Student: The target is CpmK protein from Enterobacterales: MKAIIMLAAALFTVSCHAGSDGVNDKNYKAAIQQALDLQPPLCLGEKTWPAVTNTQGYSWINAKMEALKEAGLITKKSAGGKIDWRLTTYGQKAFNQSGDFCYGNFKVSKITDLNHHDDGTVAVDFTYKITALPAWAKNKAVRVAYTDLDNDLMGIGHARYEIIFRKERSGKLVVLSPPSQLDLLY

The starting design is a 67-residue minibinder: DKEIKRELKEIYKEFNQPFVVAMYILRQAKGGSKNSLDKLEKAHKEFKKDFKEFRKEYIKEKRRERQ

Predicted structure:
């Protein structure tokens, strides 16, 4: 009994509007994508290599480094109470593109809501996907250690962002508020 | 609204960090206690569930304070 009710609610949610998008405007998707492309790529924020830590007093940093090591991005060398973390060949390739471990860019997927307001602004809600997502970003230990990454991946296809435009008489869309997250996933 | 969401993300990060550190410490132990790691992973999943309930109450309380 409980499972049937839960499945019915989930099916309505999943089947709703997945295939048809007759209300989406190519101009809105293009404007959203232009705004997203002005944002920096999605990155872990690990810019300095080699990194040197201590075996003691560095538990949080070492925990993150071990996650990156488990994903094959870095290796460690321990001597005299110090740990030297260095890029592997694979990690160097991932790092060299941007000087960071970057895991992609947002790409607009579906417009889920489009609200015209009396003051001439338009609030547009949309879902996203992530382009160029590397295999290391899917590593379980990395996702546990880097919660922004985990949130970004968990939200693919259903977490919503909102952008606010002013619509000019020419039809041009001017960004008033950059894309911002609407849905919290945890 | 944006402030509340930002605050919740920071609160989550702060409470998540001890789990990451604890998992690291357990993995460094020789012989690795598989039972202890499994228990910690289960506790981490329960923390995520509990955080969703906390989030609901936090949002209700912040909206009440605005009134």
């Amino acid at each position: 009994m409980k499972a049937i009710i839960m499945l019915a609610a989930a099916l309505f949610t999943v089947s709703c509007h997945a295939g048809s998008d007759g209300v989406n405007d190519k101009n809105y998707k293009a404007a959203i994508q232009q705004a997203l492309d002005l944002q920096p790529p999605l990155c872990l924020g690990e810019k300095t290599w080699p990194a040197v830590t201590n075996t003691q007093g560095y538990s949080w940093i070492n925990a993150k480094m071990e996650a990156l090591k488990e994903a094959g991005l870095i290796t460690k060398k321990s001597a005299g109470g110090k740990i030297d973390w260095r890029l592997t060949t694979y990690g160097q390739k991932a790092f060299n593109q941007s000087g960071d471990f970057c895991y992609g860019n947002f790409k607009v997927s579906k417009i889920t809501d489009l609200n015209h307001h009396d003051d001439g602004t338009v609030a547009v809600d949309f879902t996203y996907k992530i382009t160029a997502l590397p295999a290391w970003a899917k590593n379980k230990a990395v996702r546990v250690a880097y919660t922004d990454l985990d949130n970004d991946l968990m939200g693919i296809g259903h977490a919503r962002y909102e952008i606010i435009f002013r619509k000019e008489r020419s039809g041009k869309l001017v960004v008033l508020s950059p894309p911002s997250q609407l849905d919290l996933l945890y | 609204d944006k402030e509340i969401k930002r605050e919740l993300k920071e609160i989550y990060k702060e409470f998540n960090q001890p789990f990451v550190v604890a998992m690291y410490i357990l993995r460094q132990a020789k012989g690795g206690s598989k039972n202890s790691l499994d228990k910690l992973e289960k506790a981490h999943k329960e923390f995520k569930k509990d955080f969703k309930e906390f989030r609901k109450e936090y949002i209700k309380e912040k909206r009440r304070e605005r009134q």

Tutor: All structures and changes in binding discussed here are computed predictions, not measurements.

Student: Does the replacement F51I make the binder stick better to the target?

Tutor: No, predicted binding gets worse. F51, on the binder's second helix, rests against the target's Y186. With isoleucine, the binder cannot be placed reliably, so contacts offer no explanation. The starting sequence remains the working design.

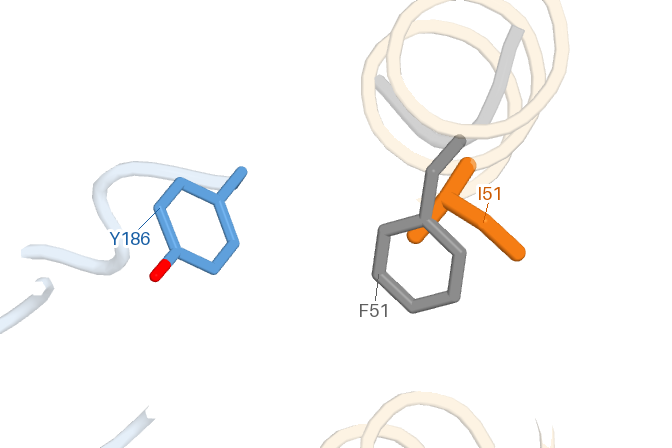
F51I near target Y186, overlaid on the earlier design's pose, with the old side chain gray, the new one orange and the target blue. Only one of the repeated predictions is pictured each time, with dashes for its possible hydrogen bonds; the text counts only contacts that most of the models share.

Student: Does binding get worse or better with Y12R, on the first helix?

Tutor: Far better, by prediction. Tyrosine lies against the target's T147 and Y186. Arginine keeps that contact, hydrogen-bonds to T147 and the Y186 backbone, and forms a salt bridge with D148. Its long, positive side chain seems well suited to this polar, acidic patch. The binder's R27 also gains a salt bridge to target E70. This becomes the working design.

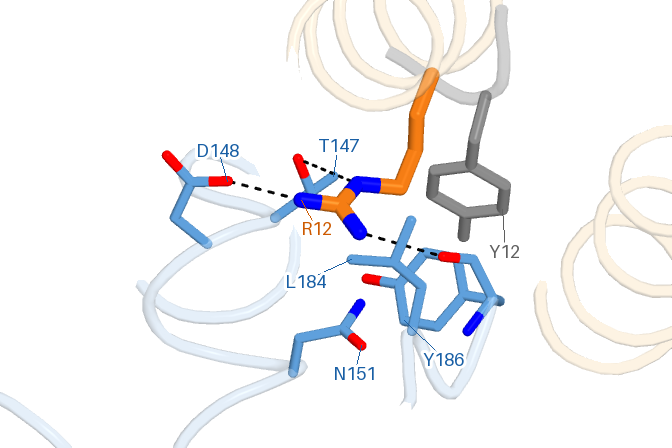
Y12R with target T147, D148 and Y186.

Student: Do R27M and K48V together undermine the working design?

Tutor: Yes, modelled binding is far worse. M27 still touches target E70, and V48 on the second helix still touches target Y186, but their salt bridges to E70 and D150 are gone. Losing those charge pairs is a plausible cause, though I cannot divide the blame.

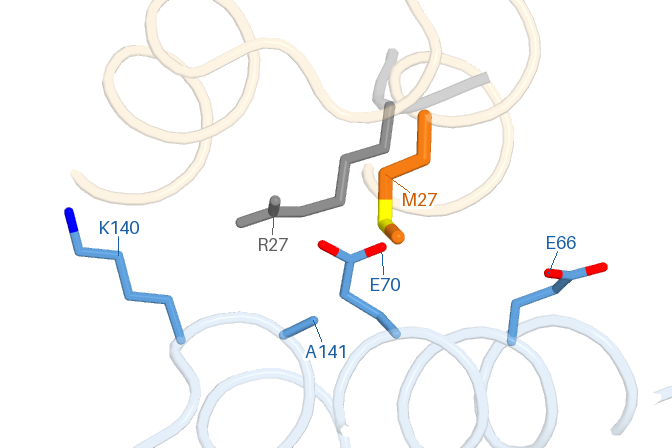
R27M with target E66 and E70.

Student: Does combining K9Y and R12Y favor or disfavor binding?

Tutor: It strongly disfavors predicted binding. On the first helix, Y9 trades lysine's hydrogen bond to target Q181 for new ones to T147 and D148. Y12 loses arginine's hydrogen bonds and salt bridge, and the binder shifts, drawing its K5 and L8 off target L184. The new contacts apparently cannot compensate.

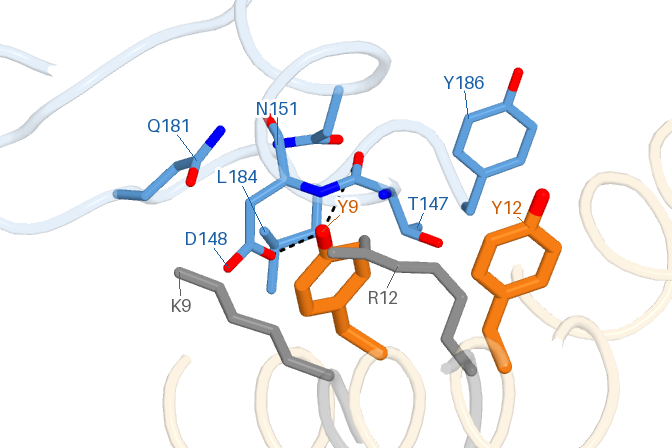
K9Y and R12Y with target T147, D148, Q181 and Y186.

Student: I need something at least as good as the working design. Does K2L with N16H clear that bar?

Tutor: No, it is expected to fall short. Binder position 2 only grazes target S180 either way. H16, midway along the first helix, keeps asparagine's hydrogen bond to the target's V144 backbone and adds contact with A145, while the binder's V20 loses V144. The ring may crowd this spot, but neither replacement is tested alone.

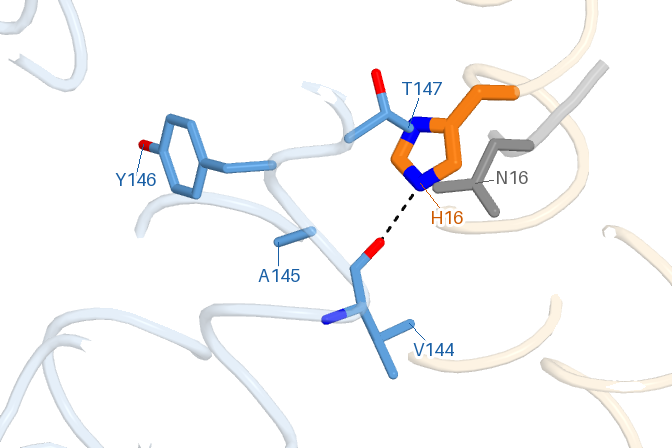
N16H with target V144, A145 and T147.

Student: Would a design with M23F and K30G bind less well?

Tutor: No, it is predicted to bind better. M23, on the first helix, hardly reaches target V144, whereas phenylalanine settles against it, plausibly burying more hydrophobic surface. Binder position 30, in the loop, has no lasting target contact before or after, though glycine could ease the turn. The credit belongs to the pair, and both join Y12R in the working design.

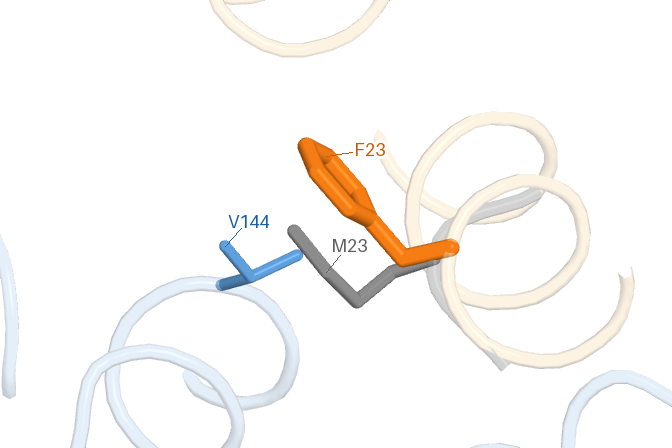
M23F with target V144.

Student: Does E53K help the binder stick?

Tutor: No, computed binding stays roughly where it was. Neither residue at this second-helix position holds on to the target, which probably explains why reversing the charge matters little. The working design stays.

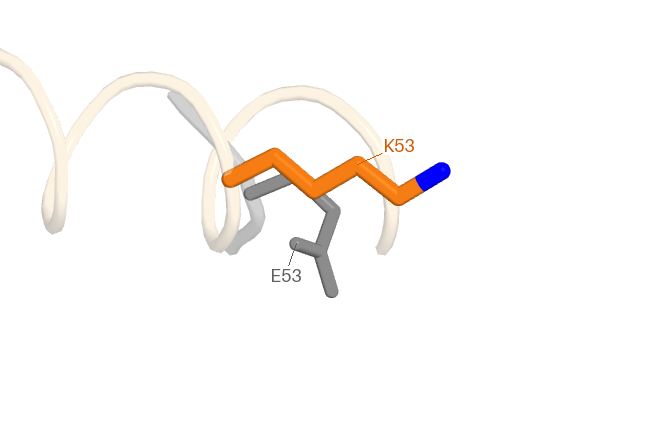
E53K, with no target residue close enough to draw.

Student: Is binding worse or better with K5I?

Tutor: Most likely neither, the predictions say. Near the start of the first helix, lysine touches target L182 and isoleucine touches L184 instead. That looks like an even exchange of nonpolar contacts, and K5 is kept.

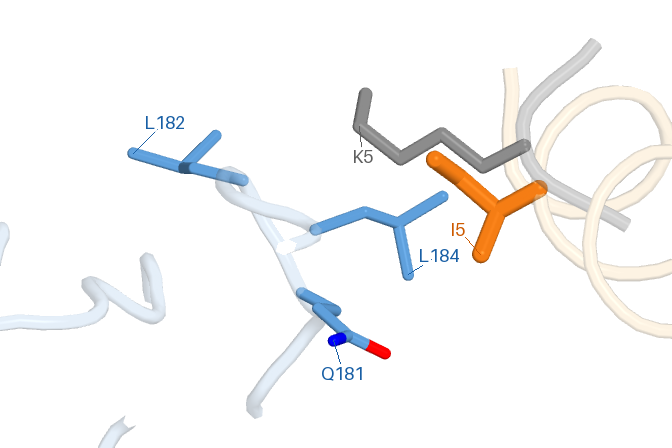
K5I with target L182 and L184.

Student: Does R12Y alone undermine the working design?

Tutor: Yes, predicted binding falls sharply. Tyrosine still lies against target T147 and Y186, but loses the D148 salt bridge and the hydrogen bonds to T147, N151 and the Y186 backbone. Filling the space is apparently not enough.

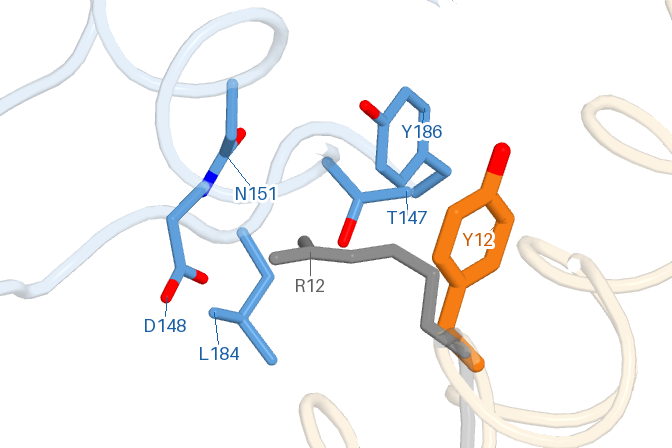
R12Y with target T147, D148, N151 and Y186.

Student: Does R12N favor or disfavor binding?

Tutor: It disfavors modelled binding, though less severely than tyrosine. Asparagine retains hydrogen bonds to target T147 and the Y186 backbone but, being short and neutral, misses N151 and the D148 salt bridge. This suggests that hydrogen bonding supplies part of arginine's advantage, and reach and charge add more.

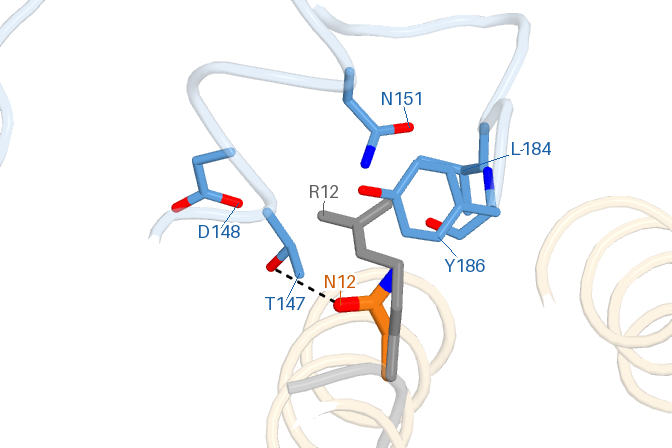
R12N with target T147, D148, N151 and Y186.

Student: Is a design with R55L at least as good as the working design?

Tutor: Yes, it is predicted to be about equal. Late in the second helix, arginine touches target L184 and hydrogen-bonds to its backbone. Leucine gives up that bond but contacts both L184 and Y186, which may compensate. R55 stays.

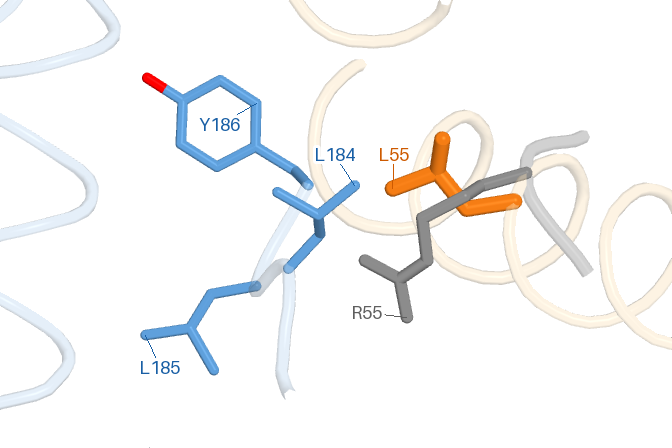
R55L with target L184 and Y186.

Student: Would K48F bind less well?

Tutor: Yes, less well by prediction. Phenylalanine keeps lysine's contact with target Y186 but cannot form the salt bridge to D150. The link between binder R27 and target E70 also disappears. As with the design containing K48V, hydrophobic contact seems a poor substitute for charge pairing.

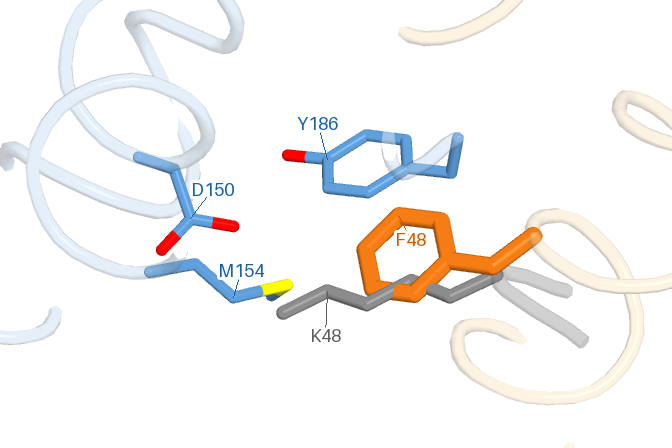
K48F with target D150 and Y186.

Student: Does F51Q make the binder stick better?

Tutor: No, expected binding is about unchanged, so F51 stays. Glutamine also lies against target Y186, suggesting that a ring is not essential, while isoleucine's branching near the backbone may have been awkward. Binder R27 loses its E70 bridge here too, without evident cost, which points to D150 as the more important loss with K48F.

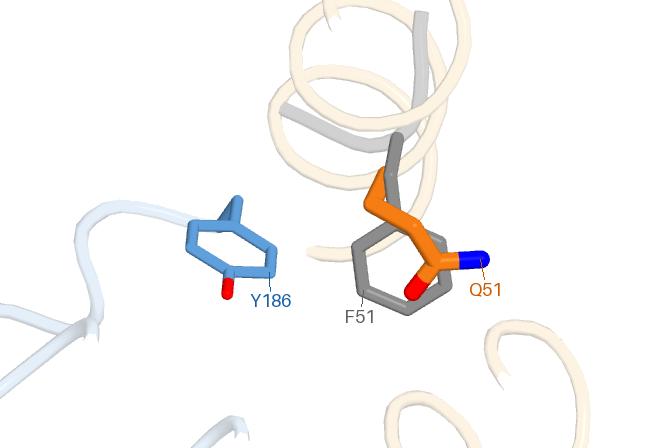
F51Q with target Y186.

Student: Is binding worse or better with K5I plus A29G?

Tutor: Most likely neither, as modelled. I5 again moves from target L182 to L184, and binder loop position 29 makes no stable target contact as alanine or glycine. Binder V21 and I25 lose target Y58 with little apparent effect. Neither replacement is kept.

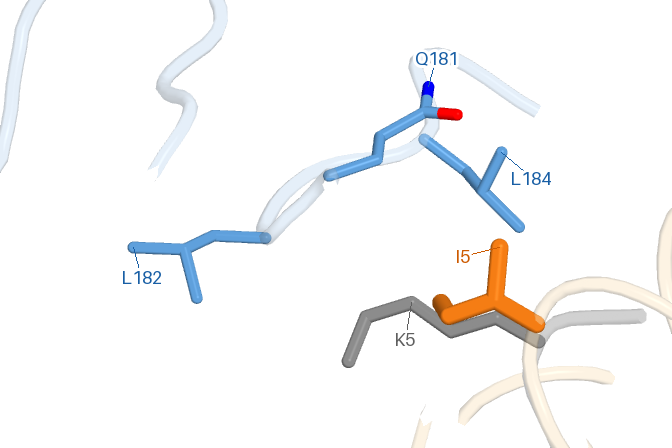
K5I with target L182 and L184.

Student: Do V20A and R66Q undermine the working design?

Tutor: Yes, predicted binding is worse. V20, on the first helix, nestles among target A63, V144 and A145, which the smaller alanine only skims. Position 66, at the binder's far end, has no regular target contact either way. An underfilled hydrophobic patch is the likelier cause, though V20A is not isolated.

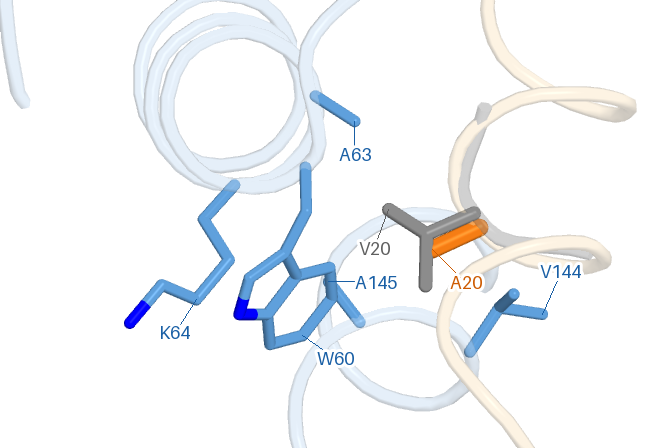
V20A with target W60, A63, V144 and A145.

Student: Does F51Y favor or disfavor binding?

Tutor: It does neither, by prediction. Tyrosine meets target Y186 as phenylalanine does, and its hydroxyl gains no hydrogen bond to the target. The working design stays.

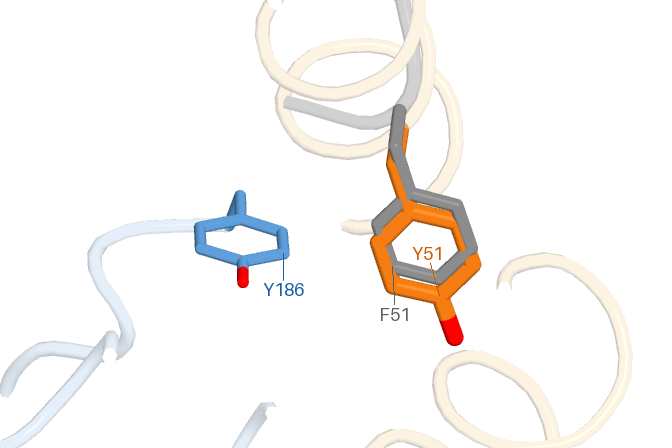
F51Y with target Y186.

Student: Does R12Y with I25E at least match the working design?

Tutor: No, computed binding falls far short. Y12 again forfeits arginine's polar network around target D148, and E25, late in the first helix, loses isoleucine's contact with target Y58. R12Y alone already gives a large drop, so this says little about I25E.

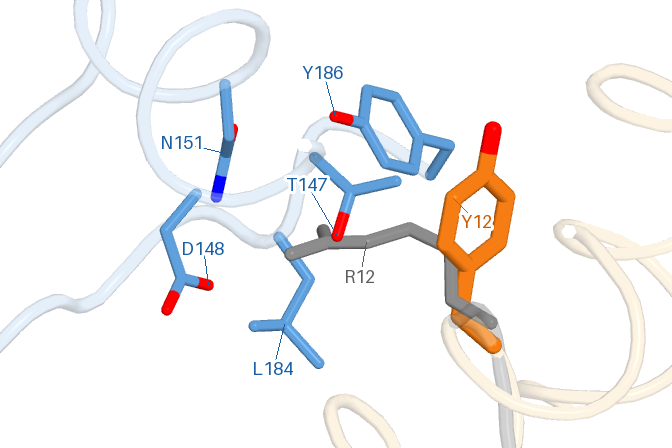
R12Y with target T147, D148, N151 and Y186.

Student: Would a design with E14K and K52R bind less well?

Tutor: No, it is predicted to bind about as well. Position 14 on the first helix has no persistent target contact either way. On the second, K52 only brushes target L185 and Y186, while arginine contacts both and hydrogen-bonds to the L185 backbone. Binder R12 meanwhile loses its bond to target N151, perhaps offsetting that. Neither replacement is kept.

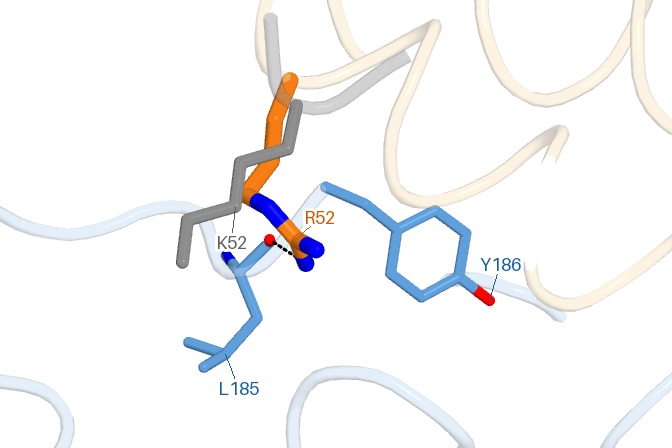
K52R with target L185 and Y186.

Student: Which design is best overall?

Tutor: The one carrying Y12R, M23F and K30G, with far better predicted binding than the start and a confidently modelled interface: DKEIKRELKEIRKEFNQPFVVAFYILRQAGGGSKNSLDKLEKAHKEFKKDFKEFRKEYIKEKRRERQ

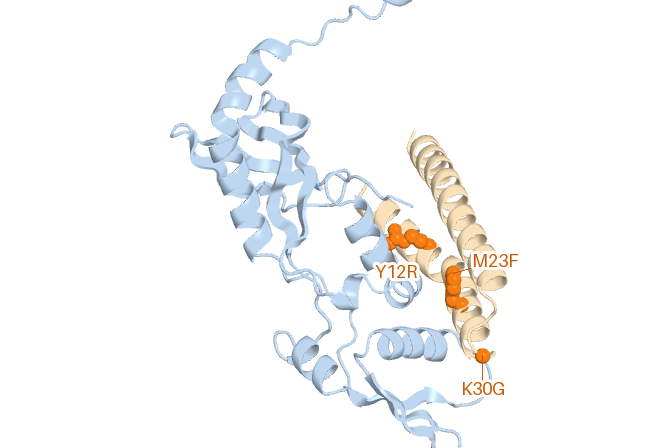
The final complex, with the target pale blue, the binder pale orange and side chains differing from the start as orange spheres.

Student: What does this target want from a binder?

Tutor: Most clearly, the predictions favor arginine at binder position 12, pairing with target D148 and hydrogen-bonding to T147, N151 and the Y186 backbone. They also favor lysine at 48, opposite D150. Evidence for binder R27 pairing with E70 is weaker.

Around target V144, they favor hydrophobic side chains that fill the space, V20 and F23, with N16 bonding to the backbone, although that evidence comes from paired replacements. Beside the target's L182, L184 and Y186 there is more freedom: binder position 5 accepts lysine or isoleucine, 55 arginine or leucine, and 51 phenylalanine, tyrosine or glutamine.

The predictions argue against tyrosine or asparagine at 12, hydrophobic residues at 48, isoleucine at 51 and probably shrinking position 20. Extra contacts alone do not assure better predicted binding, especially when a design gives up its charge pairs with D148 or D150.